The starting design is a nanobody set against fibrinogen-like protein 1 from Drosophila bipectinata. Every structure and every effect on binding described here is computed, and none is measured.

Target sequence: MQLPGSDPLKVVCLSDSELGSGWLMIYRKHYNSPKLNRTYEDFDSGFGDLGTDSIPYYFIGLNRLHILTSGMAHEVILTTFPLGRRRCEHFVIGDRREGFKVKSIANCTGDDIWLSPKQGSKFSTFDQDEDGVPGRNLVKEEGFGWWFDPDMSRISHESDHIGVFIRRTG

Starting nanobody: DVQLQESGGGLVQAGGSLRLSCAASGSVSKIVSMGWWRQAPGKEREFVARIQRDGTKELADSVKGRFTISIDSAENTLALQMNRLKPEDTAVYYCFAVKLLDYWGQGTQVTVSS

Backbone model:
Amino acid sequence: MQLPGSDPLKVVCLSDSELGSGWLMIYRKHYNSPKLNRTYEDFDSGFGDLGTDSIPYYFIGLNRLHILTSGMAHEVILTTFPLGRRRCEHFVIGDRREGFKVKSIANCTGDDIWLSPKQGSKFSTFDQDEDGVPGRNLVKEEGFGWWFDPDMSRISHESDHIGVFIRRTG
Amino acid sequence: DVQLQESGGGLVQAGGSLRLSCAASGSVSKIVSMGWWRQAPGKEREFVARIQRDGTKELADSVKGRFTISIDSAENTLALQMNRLKPEDTAVYYCFAVKLLDYWGQGTQVTVSS
């Protein structure tokens, strides 16, 4: 399967008896894995290793995610350990000039997940801090790239094990 | 899909031992990690132990030296040997398996009496 863009990054489609079919993986991180502590350029382009003897890690690429979510309406599911699932509609990511911000995420149902992206939040990496928290670099504290924002607090730190999947609506 | 069934829970005196088992069935061929989390009443869920496909094991500091995790890959059965149990080990223990999605069992109760 190929997505818009120039790189032949392997894509993953998912079907699940509870979630249904047609889900595309965009982000996968295991608990305490260092593999998503990557540069902004790596997150722009995408990376991953999903079918080997090692713990899987994956990111589809911010540019690809922008193209996909801007081209057609998408819903998003976030999963975390031990047991958390959150489903939202109207998931749209901006382009690089906008800091790949969460332009839209709405109508969320399910569990509260401390890492749930907030509308307006930009994507941060250890080499490009966009988290809006003066005097702190949340990526350096947490060790992975994400749409961090000032409201992500230590009291909600249940798990850094997260999966994110999107599906076209319609 | 993966289905997980825990067994081996029960009541045990402090200092005693229990062995939990978790049988995995369904689409098990690409499971890359299995392990255990636990939740005591009124407390947050707590990581206990995991084992990866490559054999790498990780145990929480609170159980190191007392618990041992192992897997029988021929039967896709995960085990947690729990020795020198303490009242604070009382919890529901959940087996988990990691593929592209994460799967959980229904849990098994472990109660350690003082």
């Amino acid at each position: 399967m190929q997505l818009p863009g120039s790189d032949p990054l392997k894509v993953v489609c998912l079907s699940d008896s509870e979630l249904g079919s047609g889900w595309l993986m965009i982000y996968r991180k295991h608990y305490n894995s260092p593999k998503l502590n990557r540069t902004y350029e790596d997150f722009d382009s995408g990376f991953g290793d999903l079918g080997t003897d090692s713990i899987p890690y994956y990111f589809i690429g911010l540019n690809r995610l922008h193209i996909l979510t801007s081209g057609m309406a998408h819903e998003v599911i976030l999963t975390t350990f031990p047991l958390g699932r959150r489903r939202c509609e109207h998931f749209v990511i901006g382009d690089r000039r906008e800091g790949f911000k969460v332009k839209s995420i709405a109508n969320c149902t399910g569990d509260d997940i401390w890492l749930s992206p907030k509308q307006g939040s930009k994507f941060s990496t250890f080499d490009q801090d966009e988290d809006g928290v003066p005097g702190r670099n949340l990526v350096k504290e947490e060790g992975f790239g994400w749409w961090f924002d000032p409201d992500m607090s230590r009291i909600s730190h249940e798990s850094d094990h997260i999966g994110v999947f999107i599906r076209r609506t319609g | 899909d993966v289905q997980l069934q825990e067994s081996g829970g029960g009541l045990v005196q402090a200092g005693g031992s229990l062995r939990l088992s978790c049988a995995a069935s369904g689409s098990v061929s690409k499971i890359v990690s299995m392990g255990w989390w636990r939740q005591a009443p009124g407390k947050e869920r707590e990581f206990v132990a995991r084992i990866q496909r490559d054999g790498t094991k990780e145990l929480a500091d609170s159980v190191k030296g007392r618990f041992t995790i192992s897997i029988d890959s021929a039967e896709n059965t995960l085990a947690l040997q729990m020795n020198r149990l303490k009242p604070e080990d009382t919890a529901v223990y959940y087996c988990f398996a990691v593929k592209l999605l994460d799967y959980w069992g229904q849990g098994t109760q472990v109660t350690v009496s003082s």

Residues are numbered sequentially along each chain, without an antibody numbering scheme. The binder's CDR3 loop lies across the target's strands: Leu100 rests on target Val12, Leu14 and Met25, Leu101 touches target Leu14, Asp16 and Phe165, and Asp102 forms a salt bridge with target Arg28. The binder's CDR1 and CDR2 meet target loops around Tyr31 and Pro56, while its framework residues Trp37 and Trp104 lean on target Phe81. Each candidate is built from the current lead, initially this design, and compared with it. Substitutions are always in the binder.

Q: Is the Leu100→Tyr variant a weaker or stronger partner for the target?

A: Apparently neither, as predicted binding is about the same. Like leucine, tyrosine lies against target Val12, Leu14 and Met25 and keeps the backbone hydrogen bond to target Arg28. The patch seems to accept an aromatic ring without rewarding this one. The starting design remains the lead.

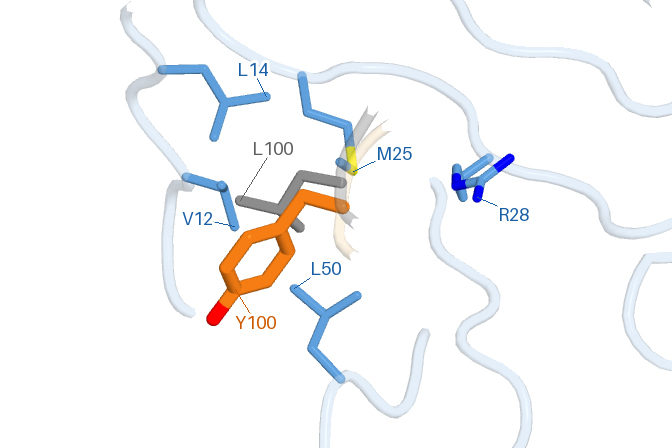
Leu100→Tyr beside target Val12, Leu14, Met25 and Arg28, with the old side chain gray, the new one orange and target residues blue. Each close-up shows one of several predicted models, with close polar atoms joined by dashes; the text counts only contacts that most of the models share.

Q: What would you expect if Asp102→Glu were applied to the binder?

A: Expect weaker binding, going by the prediction. Aspartate in this CDR3 position pairs with target Arg28 and hydrogen bonds to target His161, whereas the glutamate variant has no reliable placement on the target. The charge is unchanged, so the extra carbon may put the carboxylate out of register.

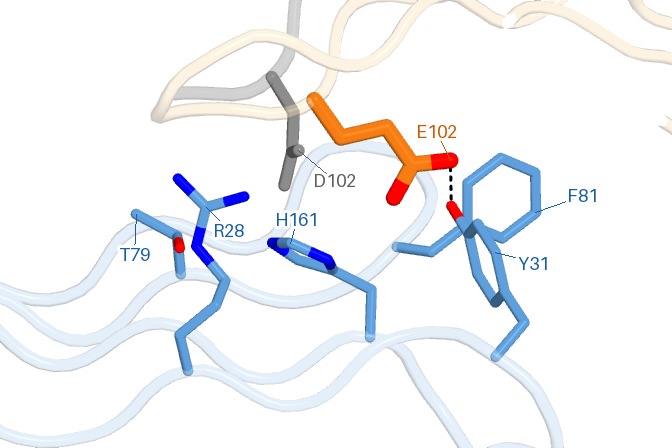
Asp102→Glu with target Arg28, Phe81 and His161.

Q: True or false: Ser33→Lys makes the nanobody a weaker binder.

A: True, it is predicted to be weaker. The small CDR1 serine only grazes target Ile55, and with lysine the model settles on no convincing complex. A long, positively charged side chain may be hard to accommodate here, though no contact shows why.

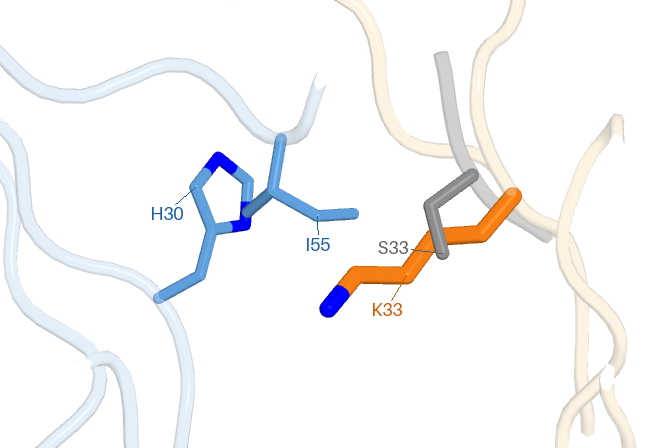
Ser33→Lys near target His30 and Ile55.

Q: Does the Leu100→Val variant outperform the current lead?

A: No, they perform alike in the model. Valine is too short to keep the contacts with target Val12, Leu14 and Met25, but the backbone bond to target Arg28 survives, and binder Asp102 now nestles against target His161. Leucine's packing apparently contributes little that cannot be made up. The lead is unchanged.

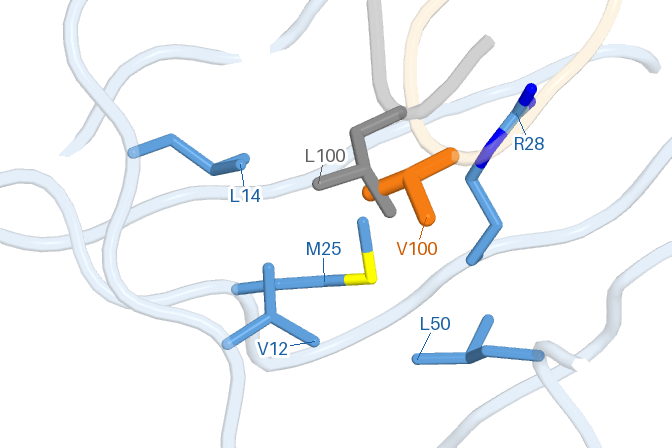
Leu100→Val with target Val12, Leu14, Met25 and Arg28.

Q: Does Arg53→Leu + Leu101→Ala hurt or help binding?

A: It hurts, by prediction, and leaves the binding mode uncertain. In the lead, CDR2 Arg53 lies against target Asp53, and Leu101 covers target Leu14, Asp16 and Phe165. The pair removes both a positive charge beside an acid and most of a hydrophobic side chain, and either loss could be responsible.

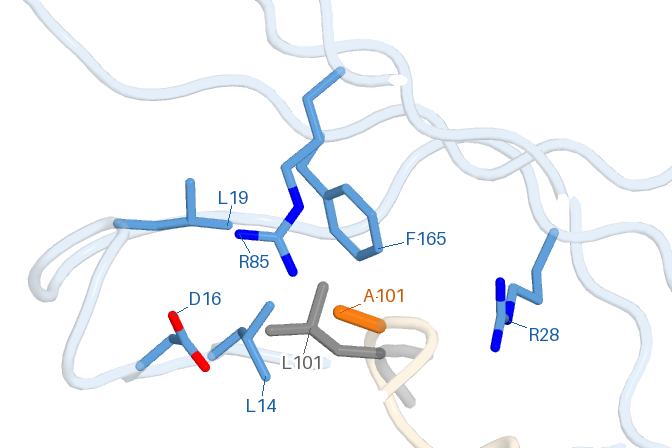
Leu101→Ala, laid onto the earlier design's pose, near target Leu14, Asp16 and Phe165.

Q: Is the Leu100→Trp + Leu101→Ile variant a weaker or stronger partner?

A: Much stronger, the prediction says, and it becomes the current lead. Tryptophan keeps leucine's contacts with target Val12 and Met25, gives up Leu14, and spreads onto Arg28, Pro56 and Phe165. Isoleucine stays on target Asp16 and Phe165 while trading Leu14 for Leu19.

The whole binder shifts too. Its Val32 gains contact with target His30 and its Arg53 bonds to the backbone of target Thr52, while its Asp102 loses the salt bridge to target Arg28. The broad indole ring plausibly fills space that leucine, valine and tyrosine leave open, but the two substitutions arrive together and share the credit.

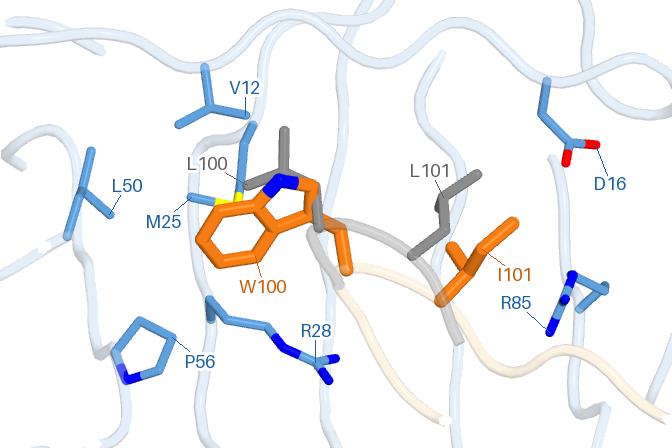
Leu100→Trp + Leu101→Ile among target Val12, Asp16, Met25, Arg28 and Pro56.

Q: What would you expect from Gln52→Tyr + Lys99→Ser?

A: Expect much weaker binding, as modelled. In CDR2, glutamine merely brushes target Tyr31, whereas tyrosine presses on target Ile55. Serine in CDR3 keeps lysine's backbone bond to target Arg28. Although binder Asp102 regains its salt bridge there, binder Trp100 loses its packing against target Arg28 and Pro56. A new local contact may come at the price of a better fit elsewhere.

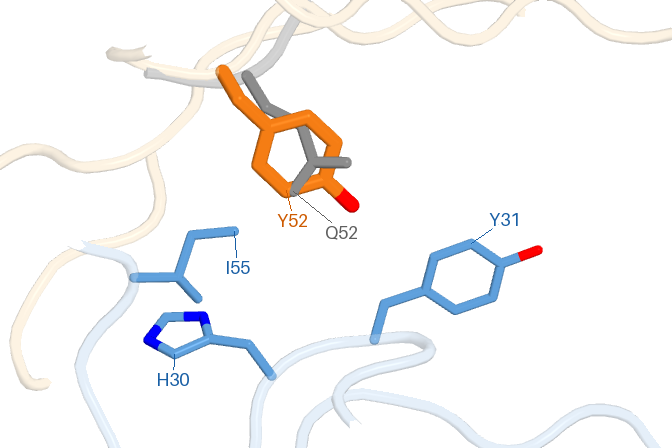
Gln52→Tyr with target His30, Tyr31 and Ile55.

Q: True or false: Val32→Leu + Ile101→His weakens binding.

A: True, and the predicted loss is large, with no dependable docking arrangement. The lead's Val32 fits against target His30 and Pro56, and its Ile101 against target Asp16, Leu19 and Phe165. Leucine may crowd the first site, or the more polar histidine may suit the second poorly.

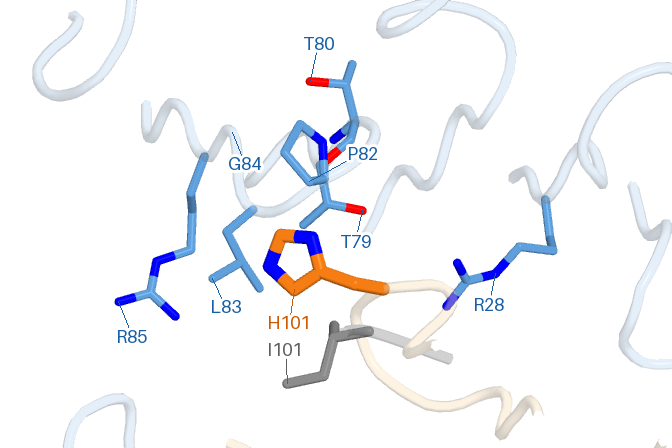
Ile101→His near target Arg28, Thr79 and Arg85.

Q: Does the Arg50→Trp + Phe96→Met variant outperform the current lead?

A: No, it is predicted to fall far short. In the lead, CDR2 Arg50 lies along target Tyr31 and CDR3 Phe96 meets target Phe81. The variant cannot be placed with confidence. It exchanges a flexible cation for a rigid ring and breaks up an aromatic pair, and either could matter.

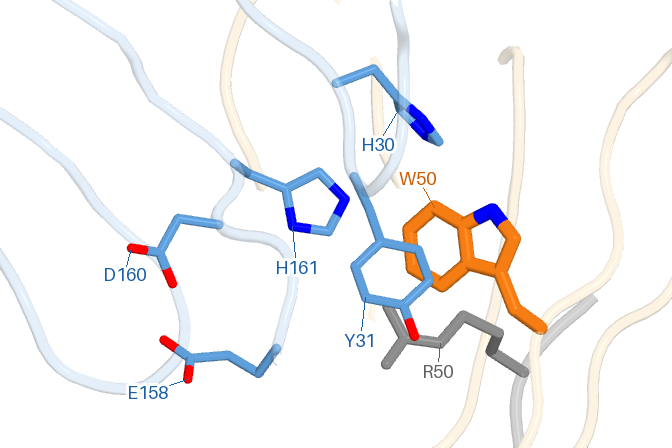
Arg50→Trp near target Tyr31, Glu158 and Asp160.

Q: Does Arg50→Leu + Phe96→Trp hurt or help?

A: It hurts predicted binding badly, again without a trustworthy pose. Keeping position 96 aromatic and putting a smaller hydrophobe at 50 is no remedy. Both candidates remove the arginine, whose charge may suit the nearby target Glu158 and Asp160, but both also replace Phe96, so the cause stays open.

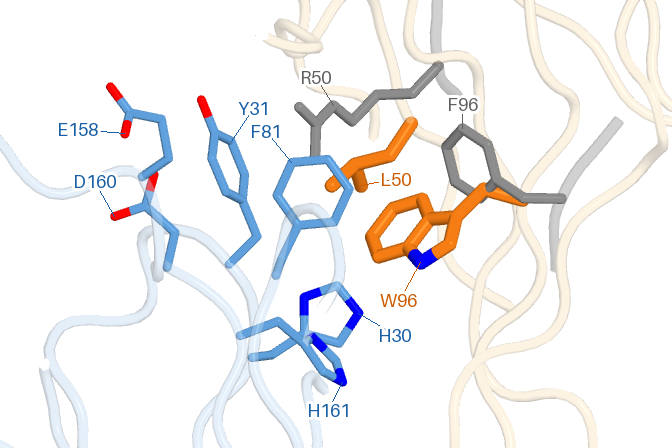
Arg50→Leu + Phe96→Trp with target Tyr31, Phe81, Glu158 and Asp160.

Q: Is the Val98→Ile variant a weaker or stronger partner?

A: Stronger, according to the model, and it takes over as the lead. This CDR3 residue sits against target Phe81 and His161 both before and after, and binder Ile101 additionally reaches target Thr79. One more carbon probably makes the fit snugger while preserving valine's branched, hydrophobic character.

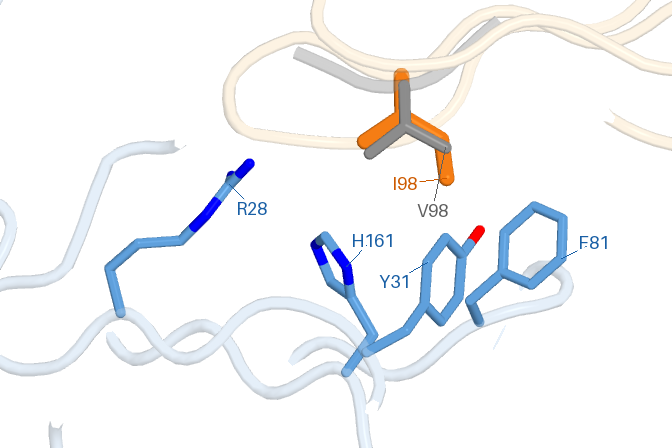
Val98→Ile beside target Phe81 and His161.

Q: What would you expect from Phe96→Tyr + Ile98→Gln?

A: Expect a large drop in computed binding. Tyrosine still meets target Phe81, but glutamine leaves that ring and hydrogen bonds to target His30 and His161. Binder Trp100 also loses target Pro56, and binder Ile101 loses target Thr79. The new polar bonds seem a poor exchange for hydrophobic packing, although the tyrosine may contribute to the loss.

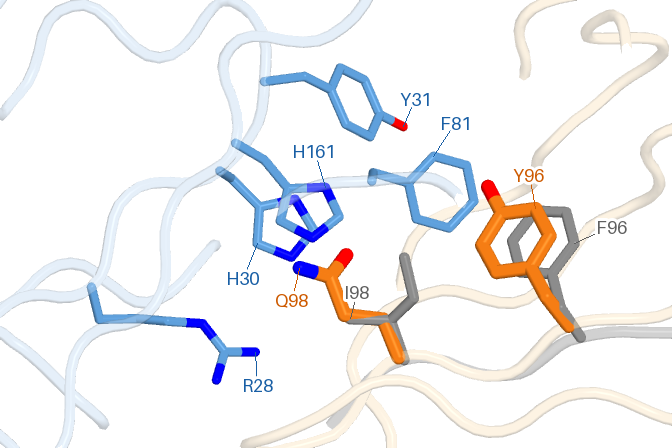
Phe96→Tyr + Ile98→Gln with target His30, Phe81 and His161.

Q: True or false: Val32→Pro + Ser33→Gln makes the nanobody a weaker binder.

A: False, it is predicted to be stronger, and this is the new lead. Valine touches target Ile55 and Pro56, while proline touches His30 and Pro56. Serine only skims target His30 and Tyr31, while glutamine reaches a hydrogen bond with target His161. The backbone bond from binder Lys99 also moves from target Arg28 to His30.

Proline may steady CDR1, and glutamine offers reach without the charge of the lysine tried earlier. Neither is tested alone, so the gain belongs to the pair.

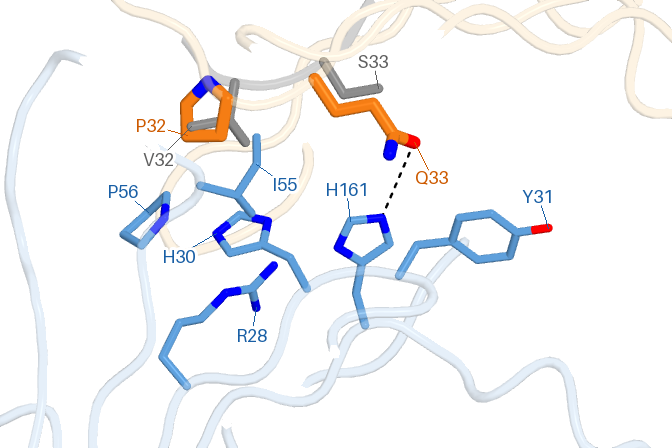
Val32→Pro + Ser33→Gln with target His30, Pro56 and His161.

Q: Does the Phe96→Tyr + Asp102→Pro variant outperform the current lead?

A: No, it underperforms in the prediction. By now the lead's Asp102 has different partners than at the start: it lies on target Phe81 and Leu83, bonds to the Leu83 backbone, and holds target Arg85 through a salt bridge and a backbone hydrogen bond. Proline keeps only the Phe81 contact. Tyrosine touches that same ring, as phenylalanine does, so the lost polar bonds are the likelier explanation.

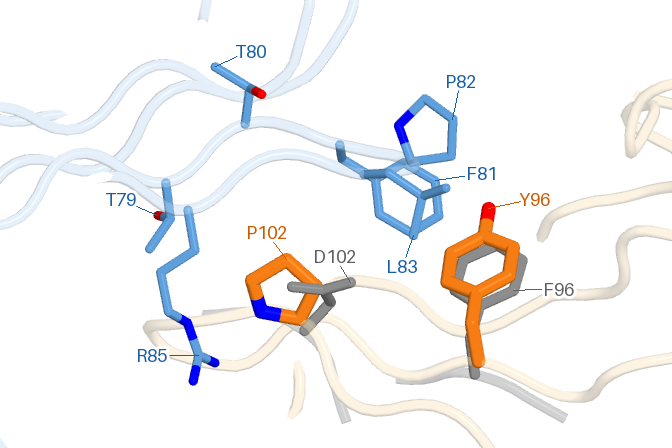
Phe96→Tyr + Asp102→Pro with target Phe81, Leu83 and Arg85.

Q: Does Gln52→Asp + Phe96→Tyr hurt or help?

A: It hurts, in the model. Position 52 makes only glancing contact with the target as either residue, and tyrosine stays on target Phe81. Binder Pro32 and Lys99 both lose their hold on target His30, though binder Gln33 picks up contact with it. These changes do not clearly explain the decline.

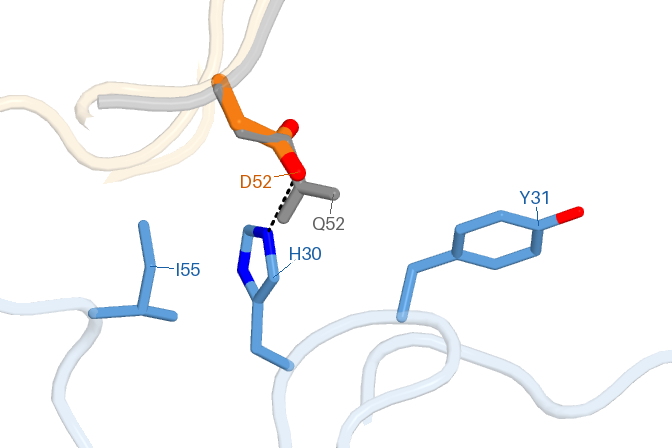
Gln52→Asp near target His30, Tyr31 and Ile55.

Q: Is the Ser29→Leu + Lys99→Ala variant a weaker or stronger partner?

A: Weaker, by prediction. The CDR1 serine has no lasting contact, and leucine only just reaches target Thr52. With alanine, the backbone bond at position 99 returns from target His30 to Arg28. A largely exposed leucine or a subtly rearranged CDR3 could be at fault, but the contacts do not settle it.

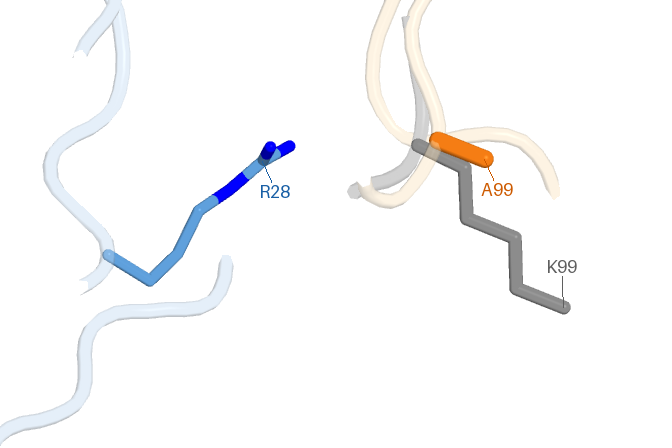
Lys99→Ala beside target Arg28.

Q: What would you expect from Asp102→Pro alone?

A: Expect weaker predicted binding. Proline again retains target Phe81 but lets go of Leu83 and Arg85, and binder Pro32, Gln33 and Lys99 lose their contacts with the target's His30 or His161. With neither a charge nor a backbone NH, proline cannot reproduce aspartate's bonding. This substitution is therefore enough to cause a loss without Phe96→Tyr.

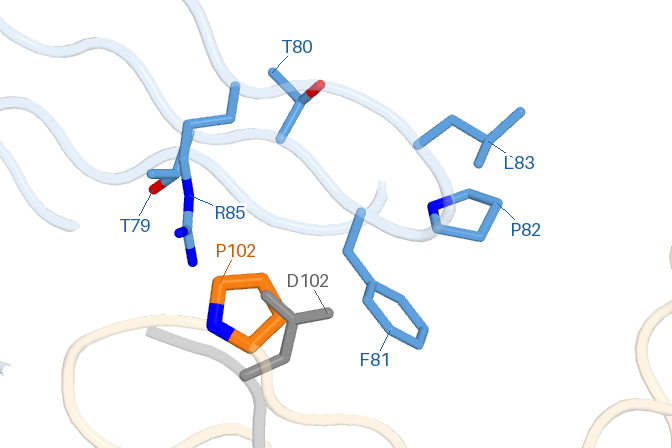
Asp102→Pro with target Phe81, Leu83 and Arg85.

The best design overall carries Val32→Pro + Ser33→Gln + Val98→Ile + Leu100→Trp + Leu101→Ile. It is predicted to bind far better than the start, with a confidently modelled interface.

Final nanobody: DVQLQESGGGLVQAGGSLRLSCAASGSVSKIPQMGWWRQAPGKEREFVARIQRDGTKELADSVKGRFTISIDSAENTLALQMNRLKPEDTAVYYCFAIKWIDYWGQGTQVTVSS

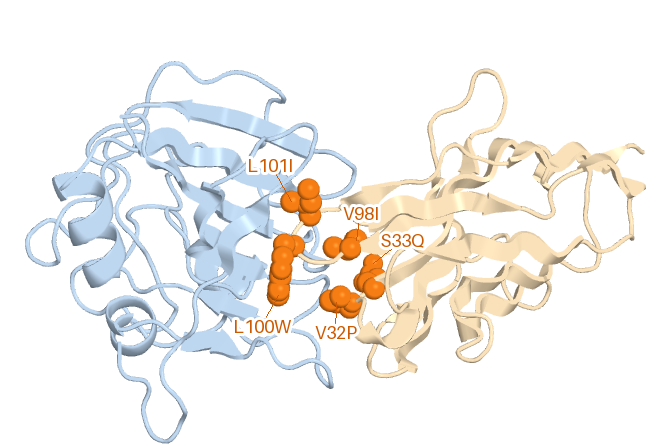
The final complex, with the target pale blue, the binder pale orange and the side chains that differ from the start as orange spheres.

The predictions favor a binder whose CDR3 supplies a hydrophobic core. Tryptophan at 100 spans target Val12, Met25, Arg28, Leu50, Pro56 and Phe165, partnered by isoleucine at 101 on target Asp16, Thr79 and Phe165. Isoleucine at 98 fits against target Phe81 and His161, and binder Trp37, Phe96 and Trp104 also gather around Phe81.

Around that core, they favor aspartate at 102, facing target Arg85, and the proline and glutamine pair at 32 and 33, facing target His30, Pro56 and His161. Binder Arg50 on target Tyr31 and Arg53 on the backbone of the target's Thr52 loop look worth keeping, as do Gln52 and Lys99, though all four are varied only in pairs.

The clearest things to avoid are glutamate or proline at 102 and lysine at 33, each of which lowers predicted binding alone. Polar residues at 98 or 101, alanine at 101 and replacements for Phe96 are also suspect, on the weaker evidence of paired substitutions. Above all, the predictions favor close shape fit, and added hydrogen bonds do not appear to make up for losing it.